# Binder changes on the surface of a Paenibacillaceae DinB protein

## The covered surface

The binder covered a histidine-rich patch on the helices of damage-inducible protein DinB from Paenibacillaceae, along with neighboring loops bearing acidic, basic and aromatic side chains. The starting design was a 74-residue minibinder with three helices, followed by a loop and an acidic tail.

Target sequence: MNKKLLEQFGNFNDFVKSIDDVIWQKQISPGKWTVKEVVAHLWNWDTYTLNTMLPHIKDQVKLPEFVDHDTHNLKAIEKSREFTDRESMVKTFIETRTHLVNQFHKVDQSEIRFFIGNDKRPYTYERYLKIFVHHDEHHKKQIENLLG

Starting binder: MTPEEELDALEEEILKLSDDELDEFFEKHKARFRRLYRRVRKNPKYKKRLQRILRPYPWLFDDDGDDDEEEEEQ

Folding the sequences together gives this model.
Amino acid sequence: MNKKLLEQFGNFNDFVKSIDDVIWQKQISPGKWTVKEVVAHLWNWDTYTLNTMLPHIKDQVKLPEFVDHDTHNLKAIEKSREFTDRESMVKTFIETRTHLVNQFHKVDQSEIRFFIGNDKRPYTYERYLKIFVHHDEHHKKQIENLLG
Amino acid sequence: MTPEEELDALEEEILKLSDDELDEFFEKHKARFRRLYRRVRKNPKYKKRLQRILRPYPWLFDDDGDDDEEEEEQ
């Protein structure tokens, strides 16, 4: 596992901690998700990875296709409404992300390869982790644009 | 080119690439992917196929904005 990539994935917690009440309820663009909803969206994918995908990764295993993207995202928006305040939601995100980082740290120092759905190109843990790191950076940029 | 032909071509291009080449390819072709998504998002079959092809870039399928209109190339 690329140690810098895993460190970057974990350091996203610092960015989430830095989000304040001023922008928490602002939409990232007119008619789009609020900052709260974006954080819930990222949290919901972390939870899916932690509970549904990562525990089943083994060398040469074929994992099931990703859950339906639209359905999963809609559920994240619904779940965001269950949090009463920013600090409780941020704490929940950080706890989940920290747990996920620890699991990535534990799972492999070897070069395993696995498949997702019918993909012909295998994944390594590093290629799999890059999906989430790139996803974090996309949404981080959206939130940062509200600050500038 | 029809959506099906463009999806076929995209899969063929990706199959030729090494793992090291994939990141550069995806960064280089973001505008193309956003345009293709706009063309196929109303057809569930093509939409799901594109989501599988572009699995490493899930943000393209978040309902988070219409950035492609501002970055669209003719």

All structures and outcomes were computed, and no judgment of binding was checked by experiment. Each trial changed the incumbent, the best design so far, and was ranked against it.

## The binder's first loop and acidic tail

Trial 1 combined Leu17Tyr, Asp64Leu and Asp66Pro. The backbone of Leu17 had hydrogen-bonded to target Arg121, Asp64 had engaged target Trp33, His138 and Gln142, and Asp66 had no lasting partner. The design ranked better and became the incumbent. Tyr17 kept the backbone bond, while Leu64 and Pro66 made no persistent contact. Binder Tyr37 and Arg41 newly reached target Asp70, which may have helped, though no single change could be credited.

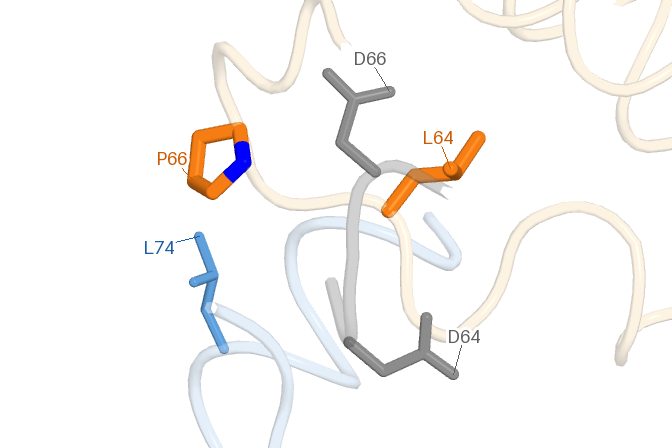
Asp64Leu and Asp66Pro with target Leu74, the old binder overlaid on the new pose; old side chains are gray, new ones orange and target residues blue. The close-ups each come from a single predicted structure, whose polar contacts are dashed; the text goes by what most predictions agree on, which may be fewer bonds.

Trial 2 made Tyr17Thr, at the residue whose backbone bonded to target Arg121. It underperformed in silico and was dropped. Thr17 lost that bond, perhaps because a side chain branching close to the backbone altered the loop's shape.

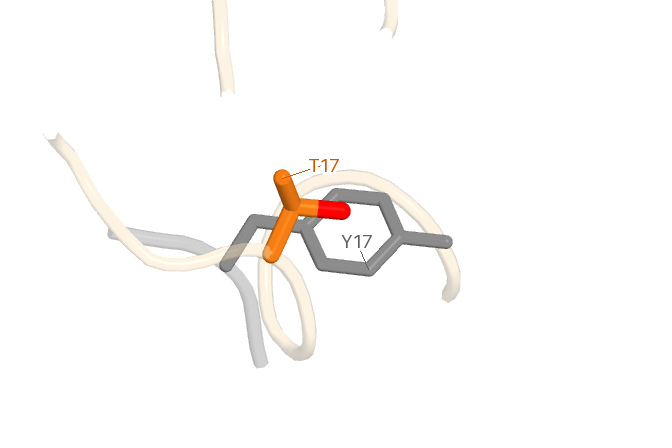
Tyr17Thr with the old binder overlaid on the new pose and no target residue near enough to draw.

In trial 3, Asp62Thr replaced a residue that lay against target Trp33 and His41 and hydrogen-bonded to His41, Asn73 and His135. The variant ranked worse and was discarded. Thr62 only grazed this pocket. A carboxylate can accept hydrogen bonds from several directions, which threonine's lone hydroxyl probably could not match.

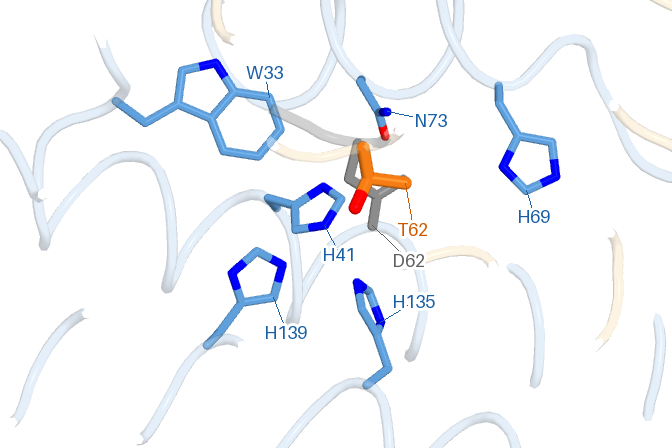
Asp62Thr with target Trp33, His41, His69, Asn73, His135 and His139.

Trial 4 paired Arg52Met with Asp63Ala. Arg52 had rested against target Glu65, and Asp63 had touched target Trp33 and bonded to Gln142. The pair underperformed by a wide margin and was not kept. Met52 still met Glu65, but Ala63 had no stable partner, the pose shifted, and binder Tyr37 and Arg41 released target Asp70. Either change could have unsettled the binder.

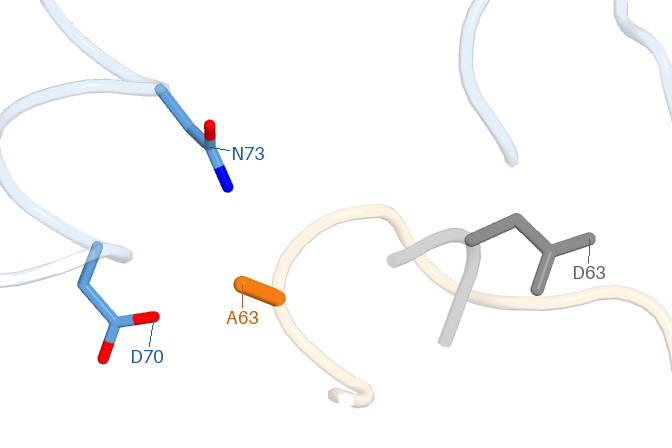
Asp63Ala with target Asp70 and Asn73, the old binder overlaid on the new pose.

## The loop after helix 3 and its flanking helices

Trial 5 introduced Tyr37Ile, Arg55His and Asp63Asn. Tyr37 had bonded to target Asp70, Arg55 had formed salt bridges with target Glu65 and Asp119, and Asp63 had contacted target Trp33 and Gln142. This combination ranked far worse and was rejected. Ile37 left Asp70, His55 bonded to target Asp119 and Tyr123 without salt bridges, and Asn63 settled against target Lys32 and Trp33. Weaker pairing with the target's acids was a plausible cause.

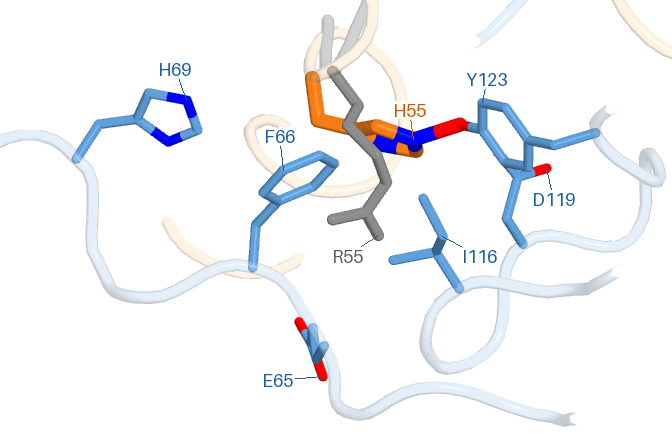
Arg55His with target Glu65, Phe66, Ile116, Asp119 and Tyr123.

Glu13Leu and Pro56Asn made up trial 6. Glu13, in helix 1, had no regular target contact, and Pro56 had leaned on target Ile131. The design outperformed the incumbent in silico and replaced it. Asn56 stayed against Ile131 and added a hydrogen bond to target Tyr123, which proline could not offer. That bond may explain the gain, although an indirect effect of Leu13, still off the interface, was not excluded.

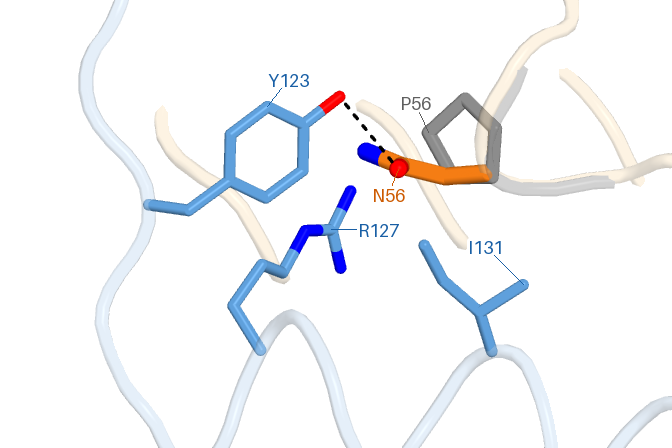
Pro56Asn with target Tyr123, Arg127 and Ile131.

Trial 7 tested Ser18Tyr and Arg55Tyr. Ser18 had only brushed target Arg121, whereas Arg55 had bridged target Glu65 and Asp119 while lying against Phe66, Ile116 and Tyr123. The result ranked far worse and was set aside. Tyr18 remained marginal, and Tyr55 lay among the target's aromatic residues and bonded to Arg127. Its neutral ring apparently could not replace a positive charge between acids, though this change was not isolated.

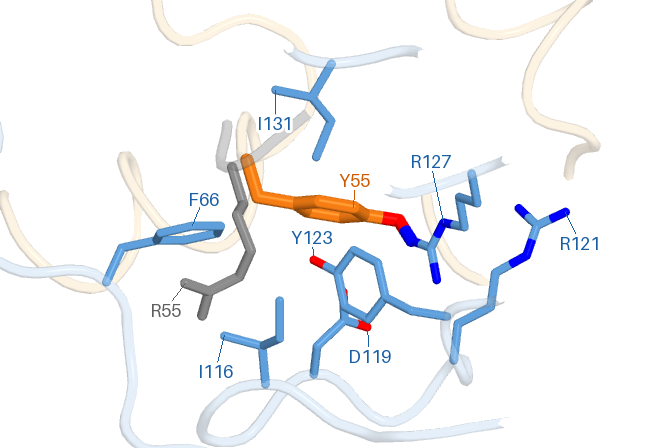
Arg55Tyr with target Phe66, Ile116, Asp119, Tyr123, Arg127 and Ile131.

Trial 8 brought together Tyr37His, Asn56Phe and Trp59His. Tyr37 had held target Asp70, Asn56 had engaged target Tyr123 and Ile131, and Trp59 had spanned target His134, His135 and His138. The variant underperformed heavily and was abandoned. In a shifted pose, His37 lost Asp70, Phe56 touched target Tyr123 and Arg127 without hydrogen bonding, and His59 reached only His138. The lost bonds and the smaller ring at 59 could each have contributed.

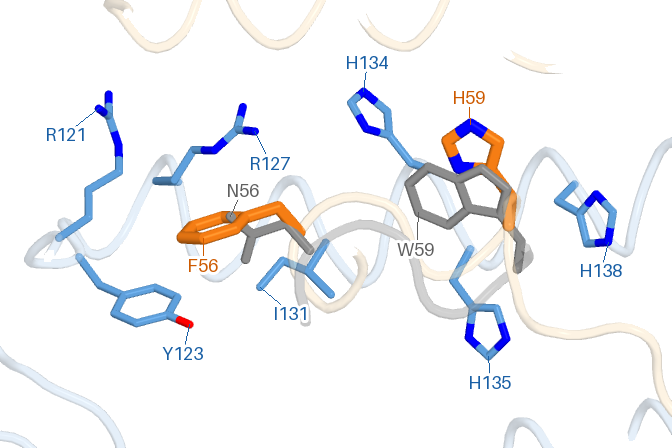
Asn56Phe and Trp59His with target Tyr123, Arg127, Ile131, His134, His135 and His138.

In trial 9, Tyr17Ser accompanied Lys30Arg. Tyr17 had supplied its backbone bond to target Arg121, and Lys30 had no consistent partner. The ranking was essentially unchanged, so the incumbent stayed. Ser17 preserved the bond, and Arg30 skimmed target His138. Position 17 thus seemed not to need an aromatic ring.

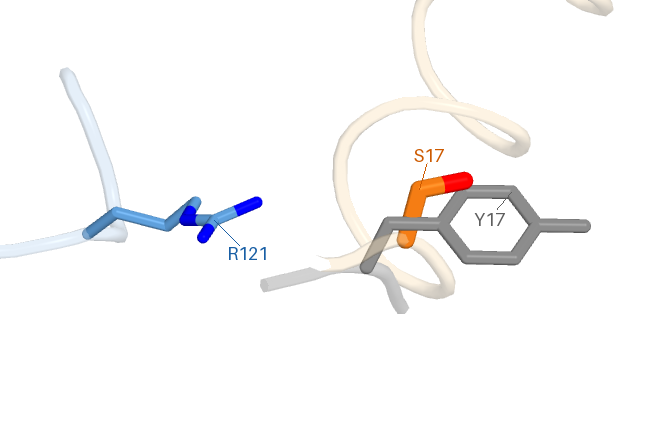
Tyr17Ser with target Arg121.

Trial 10 made Arg41Phe, Trp59Arg and Asp63Glu. Arg41 had paired with target Asp70, Trp59 had covered target His134, His135 and His138, and the Asp63 backbone had bonded to target Lys32. The design ranked far worse and was dropped. It adopted a different pose, with Phe41 and Glu63 out of contact and Arg59 touching only His134. Disturbing these separate footholds together probably displaced the binder.

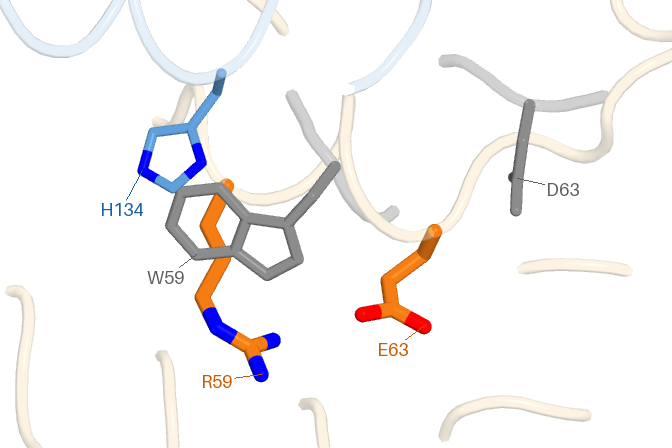
Trp59Arg and Asp63Glu with target His134, the old binder overlaid on the new pose.

Arg52His and Arg55His followed in trial 11. Arg52 had lain against target Glu65, and Arg55 had bridged Glu65 and target Asp119. The pair underperformed severely in silico and was rejected. His52 scarcely reached Glu65, while His55 kept aromatic contacts and bonded to target Tyr123. Binder Lys48 picked up Glu65, but shorter, mostly neutral histidines likely suited this acidic patch poorly.

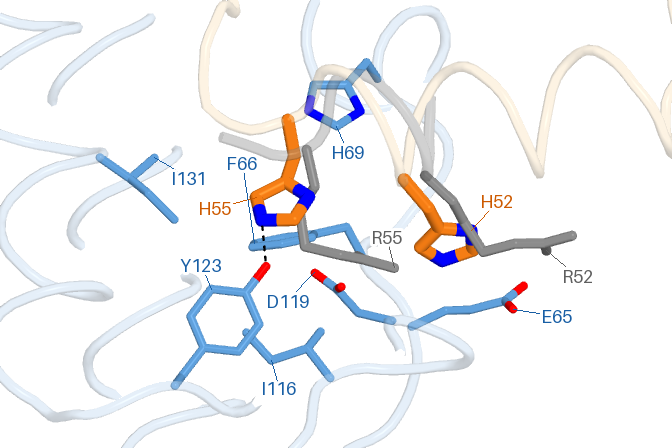
Arg52His and Arg55His with target Glu65, Phe66, Ile116, Asp119 and Tyr123.

Trial 12 combined Ser18Ala, Tyr57Lys and Pro66Ala. Ser18 had grazed target Arg121, and the other two had no sustained contact. The variant ranked worse and was not retained. The new residues were equally peripheral, so their contacts did not explain the decline.

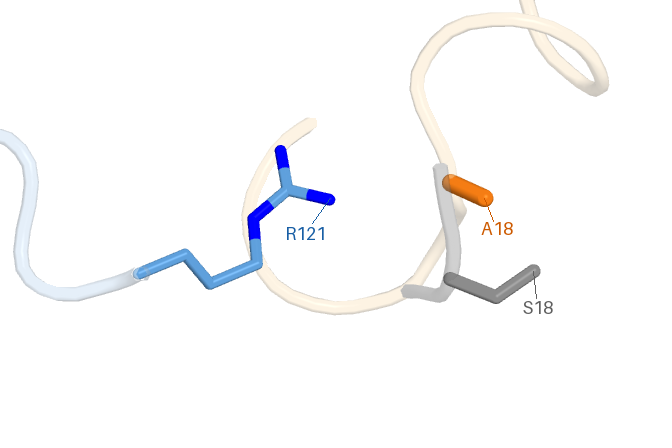
Ser18Ala with target Arg121.

## Around target His69

Trial 13 made Pro58Thr, where the proline had rested on target Ile131 and His135. It ranked about level with the incumbent, which remained. Thr58 instead lay against target His69 and bonded to it through the backbone, while binder Asn56 lost its bond to target Tyr123. Gains and losses may have canceled.

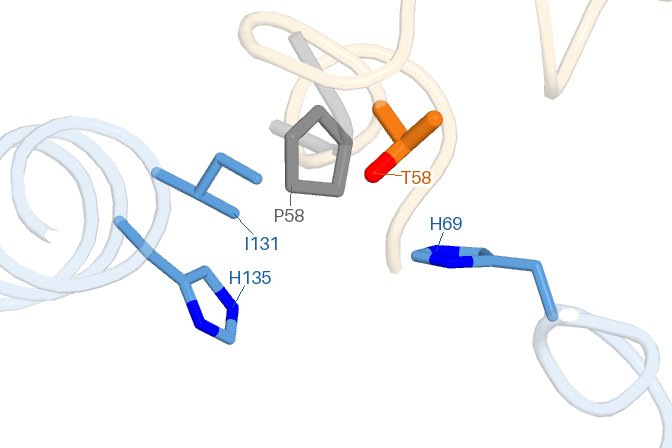
Pro58Thr with target His69, Ile131 and His135.

In trial 14, Phe61Met replaced a ring that had lain against target His69. This change outperformed the incumbent in silico and was carried forward. Met61 kept the contact, and neighboring Asp62 gained a hydrogen bond to His69 and contact with target His139, while giving up packing against His41. The flexible methionine may have let the loop sit better among the histidines.

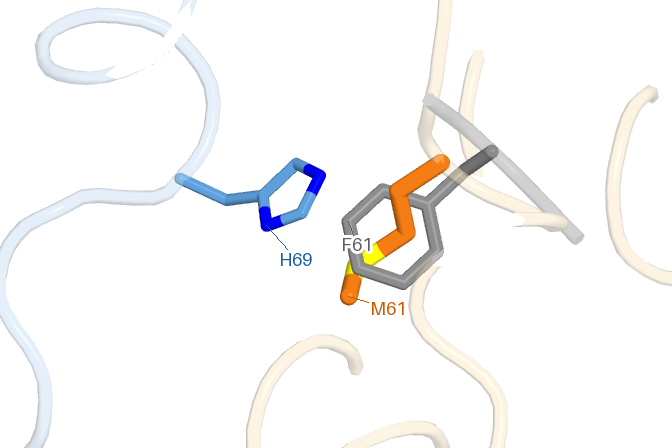
Phe61Met with target His69.

## The target's Lys32 and Asp70 edges

Trial 15 paired Asn43His with Gly65Asp. Asn43 had been off the interface, and Gly65 had just reached target Lys32. The design ranked about the same and was not adopted. His43 found no partner, and Asp65 formed a salt bridge with Lys32, perhaps too exposed to water to add much.

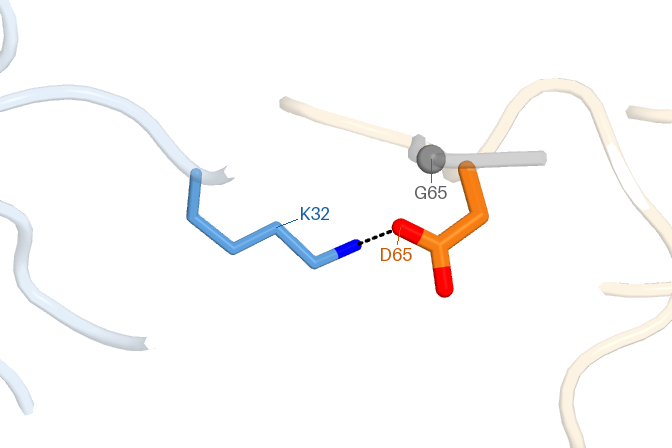
Gly65Asp with target Lys32.

Trial 16 applied Gly65Asp alone, again replacing the glycine that skimmed target Lys32. The ranking did not move appreciably, and the incumbent stood. This time Asp65 only brushed Lys32, suggesting that the earlier salt bridge was not dependable.

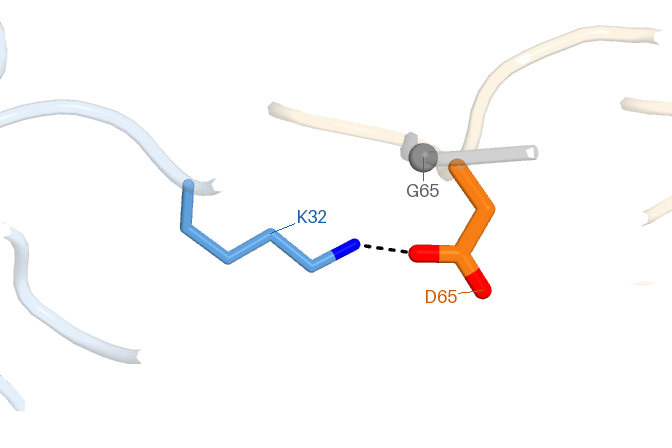
Gly65Asp on its own, with target Lys32.

Trial 17 tested Tyr17Leu with Leu64Ser. The Tyr17 backbone had bonded to target Arg121, and Leu64 had lightly touched target Lys32. The pair ranked far worse and was discarded. Leu17 kept its bond, and Ser64 lay against target Trp33 with a backbone-to-backbone hydrogen bond. However, the pose shifted and binder Tyr37 lost target Asp70, so the new tail contacts may have come at the expense of the wider fit.

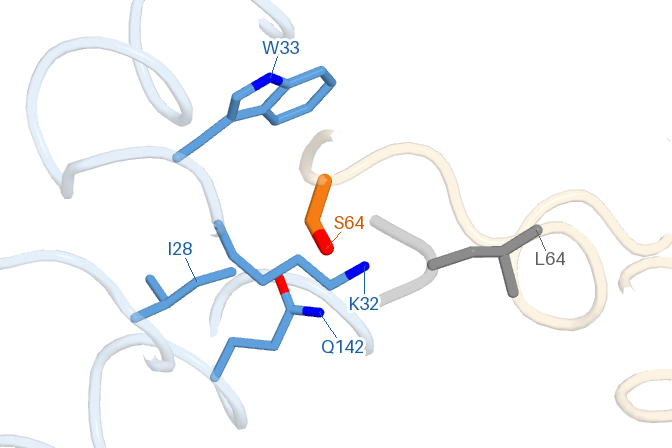
Leu64Ser with target Ile28, Lys32, Trp33 and Gln142, the old binder overlaid on the new pose.

Trial 18 made Lys47Leu in helix 3, where the lysine had formed salt bridges with target Asp68 and Asp70. It underperformed in silico and was dropped. Leu47 hardly reached Asp70, and the loss of charge pairing was the likely cause.

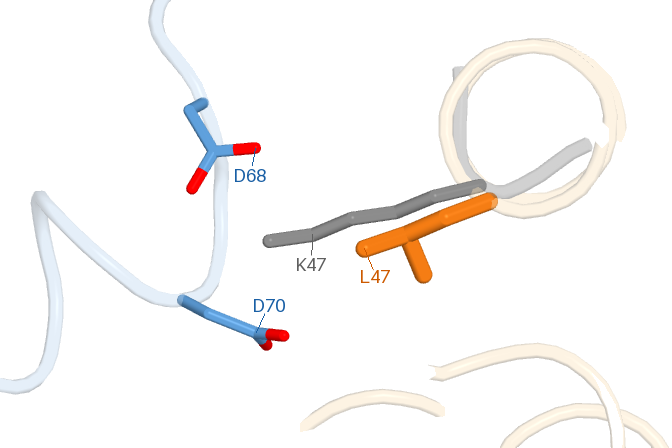
Lys47Leu with target Asp68 and Asp70.

Trial 19 combined Asp8Lys, Leu64Ser and Gly65Asp. Asp8 had no target partner, and Leu64 and Gly65 had grazed target Lys32. The variant ranked on a par with the incumbent and did not replace it. Lys8 stayed off the interface, Ser64 engaged target Trp33 and Gln142, and Asp65 bonded to target Lys32, His138 and Gln142. Extra tail contacts again brought no evident gain, and Ser64 was tolerated in this setting.

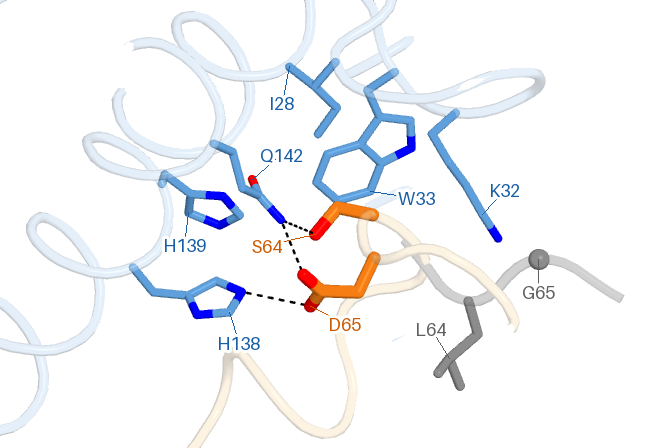
Leu64Ser and Gly65Asp with target Lys32, Trp33, His138 and Gln142, the old binder overlaid on the new pose.

## The interface as a whole

The best design came from trial 14 and carried Glu13Leu, Leu17Tyr, Pro56Asn, Phe61Met, Asp64Leu and Asp66Pro. It ranked far better than the start, and its interface was predicted with confidence.

Final binder: MTPEEELDALEELILKYSDDELDEFFEKHKARFRRLYRRVRKNPKYKKRLQRILRNYPWLMDDLGPDDEEEEEQ

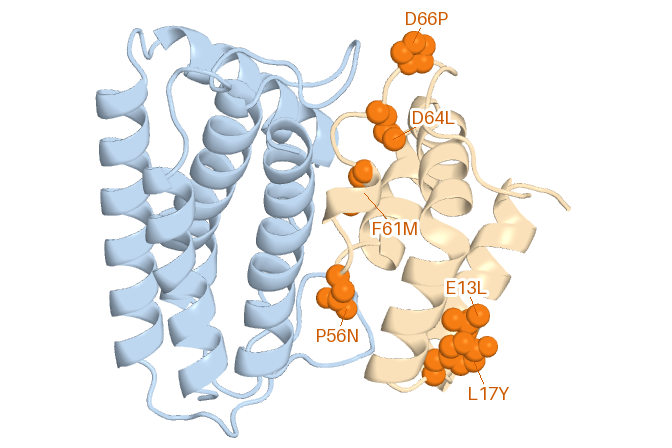
The final complex, with the target pale blue, the binder pale orange and side chains that differ from the start as orange spheres.

The predictions favored a binder centered on the loop after helix 3. Single changes supported a carboxylate at 62, in the target pocket of His41, His69, Asn73, His135 and His139, and methionine over phenylalanine at 61, against target His69. Combined changes pointed, less directly, to arginine at 55 between target Glu65 and Asp119, a small hydrogen-bonding residue at 56 beside target Tyr123, a broad aromatic at 59 across target His134, His135 and His138, and aspartate at 63 near target Lys32.

Around that loop, the models favored a positive charge at binder position 47 for target Asp68 and Asp70, probably tyrosine at 37 for Asp70, and a backbone at 17 able to bond to target Arg121. They argued against threonine at 17 or 62, against removing positive charges that faced the target's acids, and against adding tail contacts at the cost of the hold on target Asp70.